A two-helix minibinder against a Propionibacteriaceae thioesterase family protein

The chemical problem at this site is to cover hydrophobic side chains while satisfying the charges and backbone polar groups right beside them. The target, a thioesterase family protein from Propionibacteriaceae, presents a strand tryptophan next to an acidic turn, the aliphatic end of a helix, and a loop rich in proline and arginine. All structures and outcomes here are computed predictions, with no affinity measurements behind them.

Target sequence: MAPFRAHNDMVWDGEVVRCATMAHHANLGGGIHGGVLAAMLDAVMGGNVILGLPADKMAVTSSMTVNYLRAGRIGDTLVASAVVRKLGRSLAYADGTVTVEGSDDPVATATGVFAIIRRPTPDPLVRF

Starting binder: MTWEENQALIEFYTGVYNTNVRRFKRFGKPRHAKIARQAKRHIDNLEAEAPQFKAAHDREMAAQ

Co-folded model of the target and the binder:
């Protein structure tokens, strides 16, 4: 599946995921829903892992731990960035951070473990 | 992978490729060229597989 860029108006540019937040991103308290932050972190970490893999490989999220550090405000543009800590044979490890554009103050952070698997290929009988 | 998923991934990586080619032309930073090359590699692989996914899709549609 493509990364979650279409969900919740998220855009990945190959480095970062951006989300211009609007009212439908709000939780019941009026802040930015934690699910939006988690989706941005998953997308940015997964995207950076997948981009670095051979073309016949893909990655799926095995586990992700998110720390919610402060509330974001509706109207902010959120920026998620990632560092791939290790790209192993079967597992990849990445860290992610969400900030408000124009600020260095983290809104949320995450660590993720990704299983590296072979990308499904077409039916062998078709390929010869 | 389905034909629809194959085409969606091609569109996705094409967007990444185009963005980073523009940034490389504007800013000259090696990282933009690297990202564009990585995206192109994925596009090429997905496009090479696309005819087989399309054939399977067309057979399923004809069986309706």
């Amino acid at each position: 599946m493509a990364p979650f860029r279409a969900h919740n108006d998220m855009v990945w540019d190959g480095e970062v995921v951006r989300c211009a937040t609007m009212a439908h991103h709000a939780n019941l308290g009026g802040g930015i829903h934690g699910g939006v932050l988690a989706a941005m972190l998953d997308a940015v970490m997964g995207g950076n892992v997948i981009l670095g893999l051979p073309a016949d490989k893909m990655a799926v999220t095995s586990s992700m731990t998110v720390n919610y550090l402060r509330a974001g405000r509706i109207g902010d543009t959120l920026v998620a960035s990632a560092v791939v800590r290790k790209l192993g044979r079967s597992l990849a490890y990445a860290d992610g951070t969400v900030t408000v554009e124009g600020s260095d103050d983290p809104v949320a952070t995450a660590t993720g473990v990704f299983a590296i698997i072979r990308r499904p290929t077409p039916d062998p009988l078709v390929r010869f | 992978m389905t034909w629809e998923e194959n085409q969606a991934l091609i569109e996705f990586y094409t967007g990444v490729y185009n963005t980073n080619v523009r940034r490389f032309k504007r800013f000259g930073k090696p990282r933009h060229a690297k990202i564009a090359r990585q995206a192109k590699r994925h596009i090429d692989n997905l496009e090479a597989e696309a005819p087989q996914f399309k054939a399977a899709h067309d057979r399923e549609m004809a069986a309706q």

In the starting model, the binder's first helix lies against target Trp12 and Asp13. Its second runs from target Glu15 past Leu51 and Ala55 to Pro122. Each variant is made from the running best and compared with it.

1. Gly15Tyr + Gln52Gly ranks higher than the start and becomes the running best. The tyrosine reaches target Val11, where glycine has no steady partner, while binder position 52 gives up most of its contact with target Pro122. The added aromatic surface plausibly outweighs that loss, but the two changes cannot be separated.

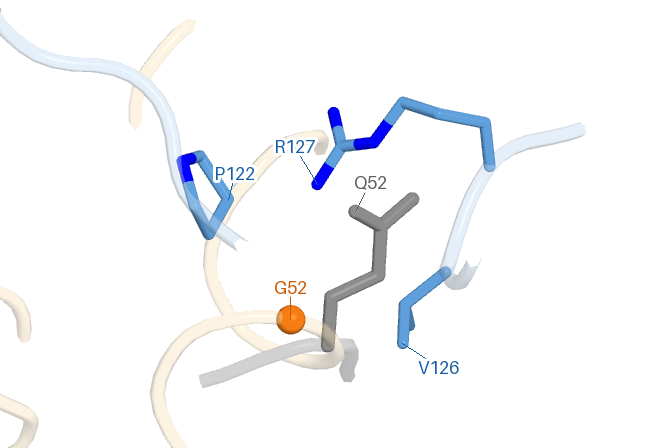
Gln52Gly near target Pro122 and Arg127, with the old side chain gray, the new one orange and target residues blue. Only one of the repeated predictions is pictured each time, with dashes for its possible hydrogen bonds; a bond that most other predictions lack is treated as absent in the text.

2. Phe12Met has a large positive predicted effect and is carried forward. Methionine keeps the contact with target Trp12 but drops those the ring makes with target Met1 and Phe4. Meanwhile binder Tyr13 settles against target Trp12 and Leu51, and binder His42 gains a hydrogen bond to that leucine's backbone. The flexible side chain may let the helices seat better.

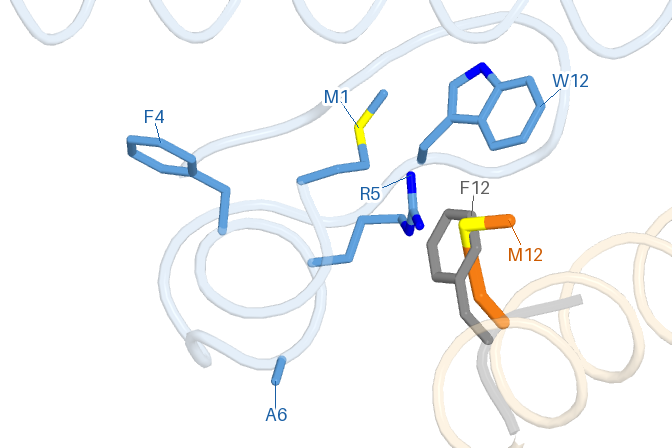
Phe12Met with target Met1, Phe4 and Trp12.

3. Tyr13Ala + Ile35Leu is predicted to weaken binding greatly and is dropped. Alanine cannot span target Trp12 and Leu51 as the tyrosine does, and the new leucine keeps target Glu15 but loses Gly14 and Leu51. Both changes uncover the same target leucine, so either could be responsible.

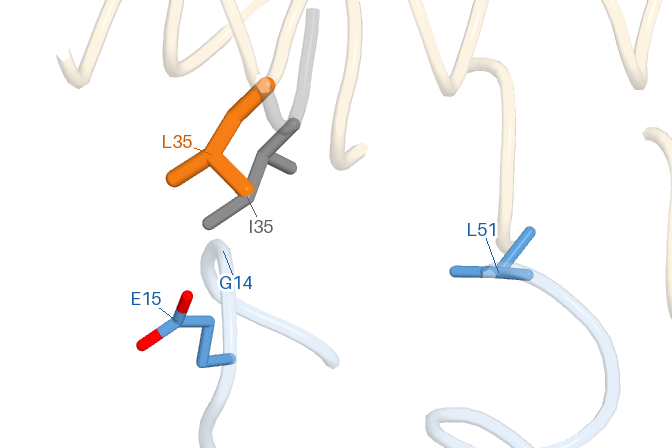
Ile35Leu beside target Gly14, Glu15 and Leu51.

4. His42Phe ranks far lower, so histidine stays. It hydrogen-bonds to the backbone of target Ile50, Leu51 and Leu53, where a helix ends. Phenylalanine still lies against this region but cannot make those bonds, and binder Tyr13 and Ile35 also lose hydrophobic contacts. Helix ends leave backbone carbonyls exposed, which probably explains the preference for a ring that can donate a hydrogen bond.

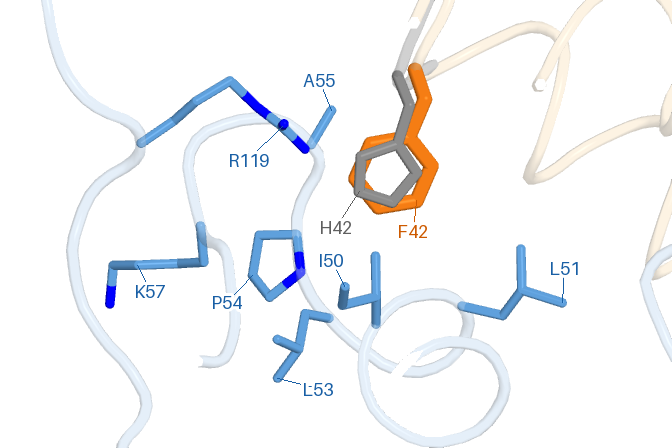
His42Phe among target Ile50, Leu51, Leu53, Pro54 and Ala55.

5. Tyr13Phe + Glu49Trp is predicted to be advantageous, and both changes join the running best. Phenylalanine bridges target Trp12 and Leu51 without needing the hydroxyl. At binder position 49, a salt bridge to target Arg119 gives way to an indole lying across Thr121 and Pro122, and binder Asn45 loses its bond to the target Ala55 backbone. Aromatic rings stack well on proline, though neither change can be credited alone.

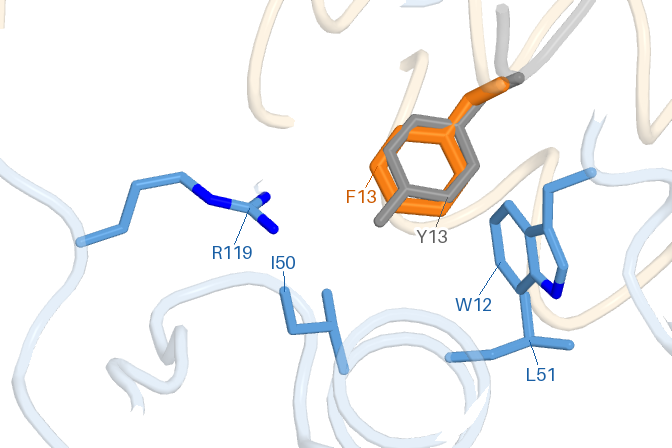
Tyr13Phe with target Trp12, Ile50 and Leu51.

6. For Val16Asn + Arg41Met, the predicted effect is strongly negative, and neither is kept. Asparagine retains valine's contacts with target Trp12, Asp13 and Gly14 and adds a backbone hydrogen bond, while methionine reaches target Pro54 and Ala55. These contacts do not explain the drop. Burying a polar amide may be costly, and binder His42 does lose its close fit against target Ile50 and Ala55.

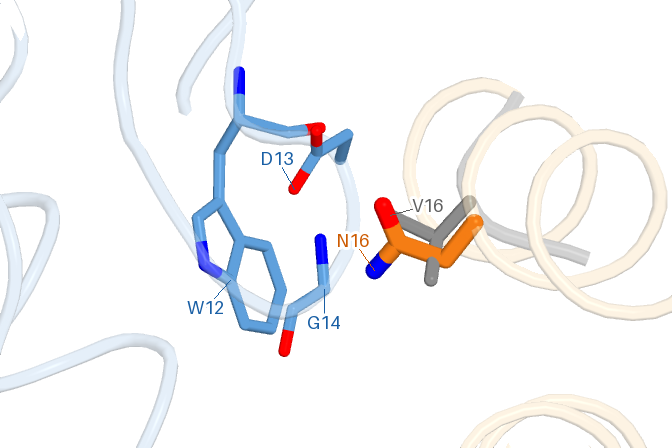
Val16Asn against target Trp12, Asp13 and Gly14.

7. Phe53Lys + Arg59Gln ranks lower and is set aside. The phenylalanine rests on target Thr121 and Pro122, and the arginine on target Arg127, whereas neither replacement finds a steady partner. A looser hold on this loop is the likely cost.

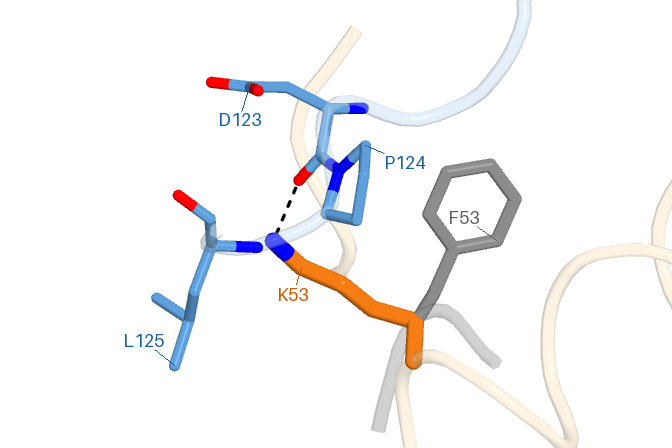
Phe53Lys near target Asp123, Pro124 and Leu125, with the old binder laid onto the new pose.

8. Leu9Trp + Phe13Lys is predicted to be severely damaging and is discarded. The variant cannot be placed reliably on the target, so its contacts are unknown. A charge replacing the ring that covers target Trp12 and Leu51 is a reasonable suspect, but added bulk at binder position 9, previously without a steady contact, could also contribute.

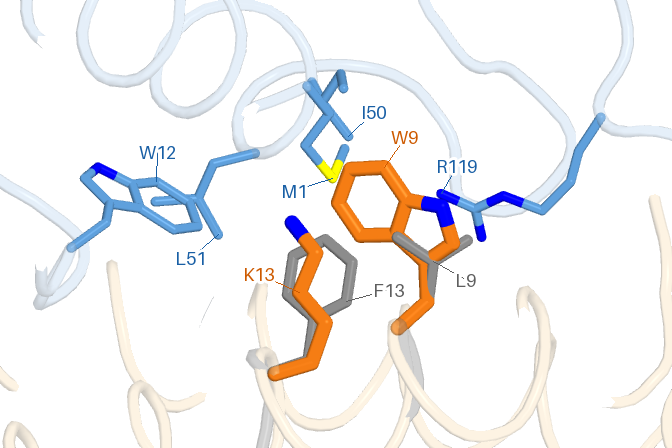
Leu9Trp + Phe13Lys laid onto the earlier design's pose, near target Trp12, Leu51 and Arg119.

9. Phe53Leu is predicted to weaken binding, leaving the running best as it is. Leucine keeps target Pro122 but loses Thr121, and binder His42 lets go of target Leu51. Since lysine at this position also features in a lower-ranked variant, the loop seems to prefer a broad ring to either an aliphatic or a charged side chain.

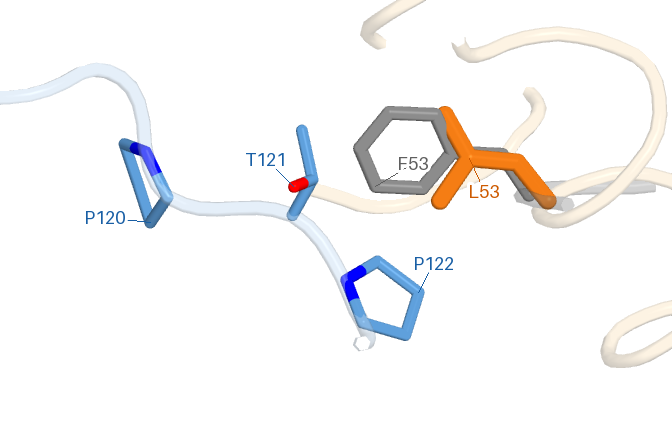
Phe53Leu beside target Pro120, Thr121 and Pro122.

10. Leu9Val + Trp49Thr ranks about level with the running best and is not adopted. Valine only grazes target Arg119, while threonine holds target Pro122 and loses Thr121. Unless the changes offset each other, the indole at binder position 49 is dispensable.

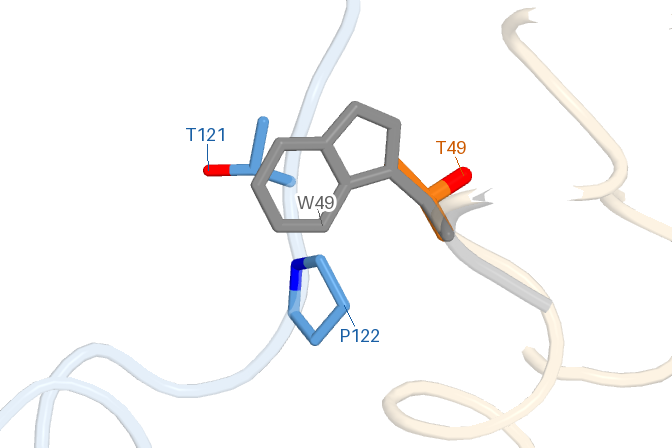
Trp49Thr with target Thr121 and Pro122.

11. With Val16Arg + Arg59Glu, the design ranks far lower, and both changes are dropped. No dependable model of the complex emerges. Arginine may be too long and too charged for valine's place against target Trp12, Asp13 and Gly14, despite the nearby acid. The charge reversal at binder position 59, formerly against target Arg127, cannot be assessed separately.

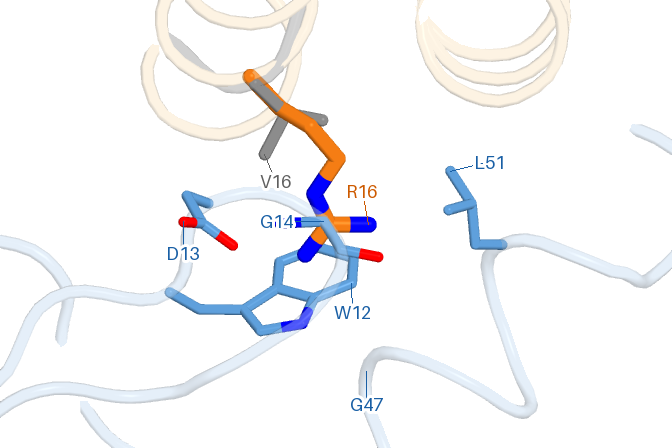
Val16Arg laid onto the earlier design's pose, near target Trp12, Asp13, Gly14 and Leu51.

12. Ala39Met + Arg59Gln is predicted to be tolerated, with no gain to carry forward. Methionine reaches target Trp12 and Leu51, but binder Phe13 shifts from target Leu51 to Ile50, and binder Tyr15 and Val16 each give up some contact. Packing seems merely to be redistributed. Glutamine only brushes target Arg127, suggesting that Phe53Lys is the costlier change in variant 7.

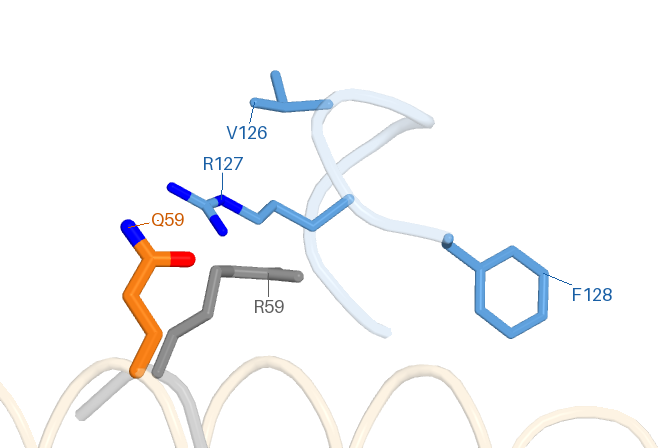
Arg59Gln near target Val126, Arg127 and Phe128.

13. Gly52Ala has an essentially neutral predicted effect, and glycine stays. The added methyl firms up a glancing contact with target Pro122, apparently too small a gain to matter.

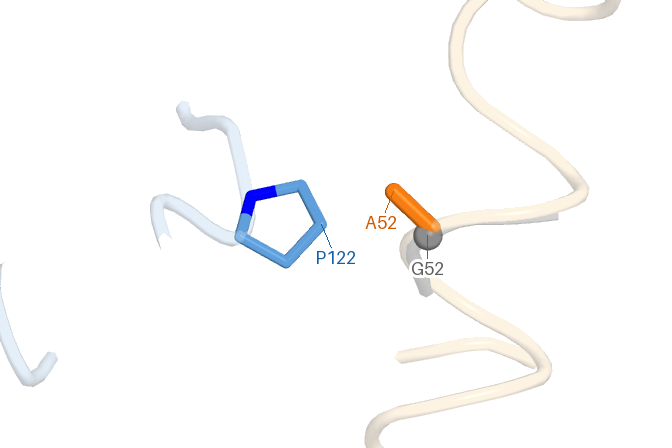
Gly52Ala beside target Pro122.

14. His42Asn + Leu46His is predicted to weaken binding sharply and is rejected. Asparagine loses the hydrogen bonds to the backbone of target Ile50, Leu51 and Leu53, and binder Phe13 comes away from target Trp12 and Leu51. The new His46 keeps leucine's contact with target Arg119 and adds a hydrogen bond to it. Read alongside His42Phe, this suggests that binder position 42 needs both reach and polarity, although His46 may share the blame.

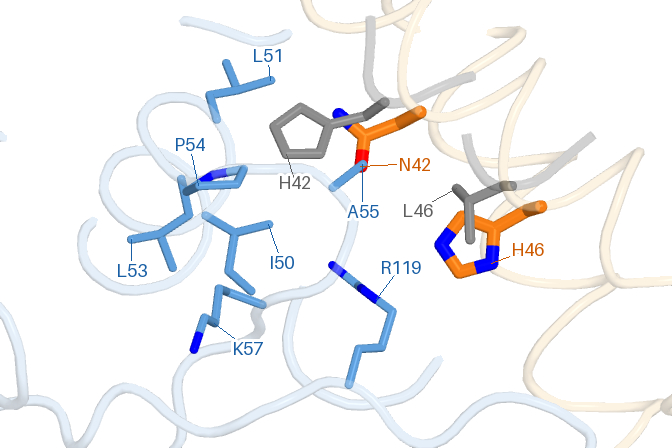
His42Asn + Leu46His with target Ile50, Leu51, Leu53 and Arg119.

15. Ala39Ile + Arg41Met leaves the ranking about unchanged and is not kept. Like methionine at binder position 39, isoleucine gains target Trp12 and Leu51 while binder neighbours, here Met12, Phe13 and Tyr15, lose contacts. Binder position 41 only skims target Ala55 with either side chain, which points toward Val16Asn as the main liability in variant 6.

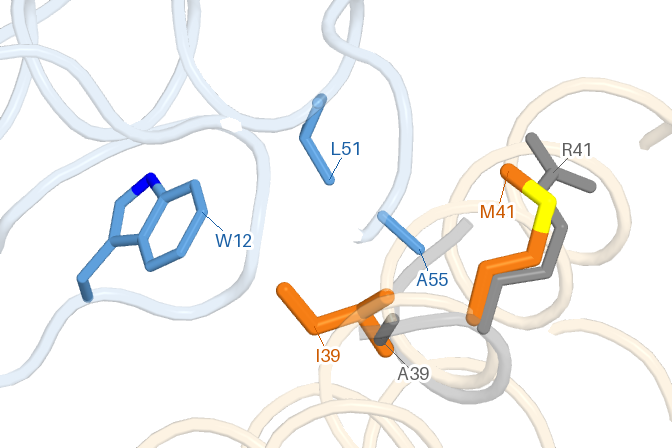
Ala39Ile + Arg41Met with target Trp12, Leu51 and Ala55.

16. The predicted effect of Asn45Arg + Leu46Asp is negative, so the running best stands. Arginine keeps target Ala55 and extends to Asp56, and aspartate replaces leucine's packing against target Arg119 with a salt bridge. Binder His42 loses target Ala55. Complementary charges may not repay the cost of shedding their water here.

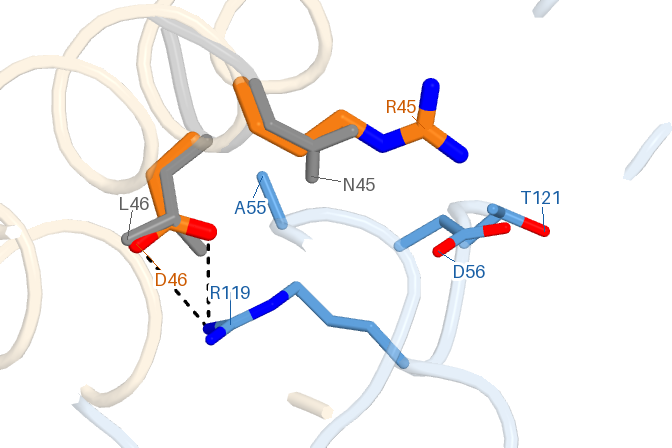
Asn45Arg + Leu46Asp near target Ala55, Asp56 and Arg119.

17. Glu11Val ranks lower and is not retained. Neither side chain steadily touches the target, so direct contacts offer no explanation. Binder His42 again loses target Ala55, and an indirect effect of valine's poorer helix propensity is possible.

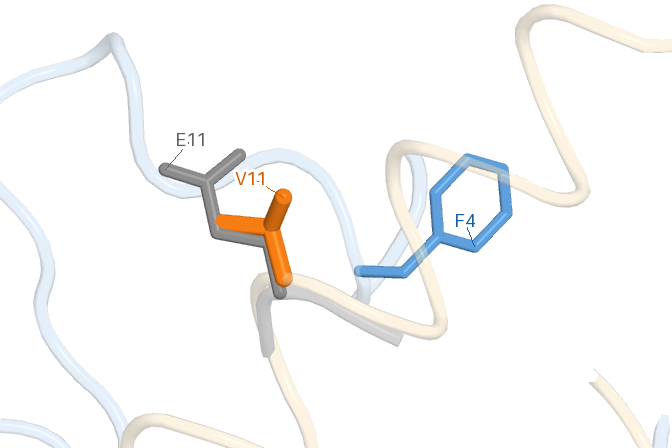
Glu11Val with target Phe4.

The overall best is variant 5, which carries Phe12Met + Tyr13Phe + Gly15Tyr + Glu49Trp + Gln52Gly. It ranks far higher than the start, and its interface is predicted with confidence.

Final binder: MTWEENQALIEMFTYVYNTNVRRFKRFGKPRHAKIARQAKRHIDNLEAWAPGFKAAHDREMAAQ

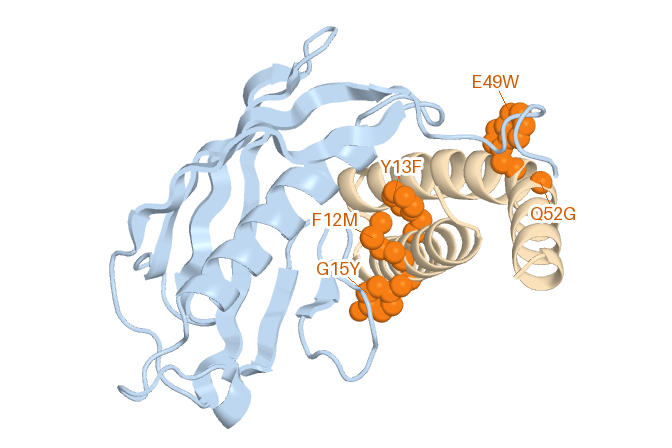
The final complex, with the target pale blue, the binder pale orange and side chains that differ from the start as orange spheres.

The predictions favor a binder that covers target Trp12 and Leu51 with well-fitted nonpolar side chains: flexible methionine at binder position 12, an aromatic ring at 13, compact valine at 16 and probably isoleucine at 35. They strongly favor histidine at 42, bonded to the backbone where the target helix ends, and prefer phenylalanine at 53 against target Thr121 and Pro122. Single changes support the preferences at 12, 42 and 53, while the others are inferred from pairs.

Around this core, binder Tyr15 covers target Phe4 and Val11. Binder Asn20, Arg23 and Arg31 meet the acidic turn at target Asp13 and Glu15, though no variant tests them. Binder positions 39, 41, 49, 52 and 59 appear to allow some variety.

The models argue against polar or charged residues in the hydrophobic patch, against shrinking the ring at binder position 13 or 53, and against replacing binder His42. An extra hydrogen bond, salt bridge or hydrophobic contact is no assurance of stronger predicted binding, especially when the core loses contacts in exchange.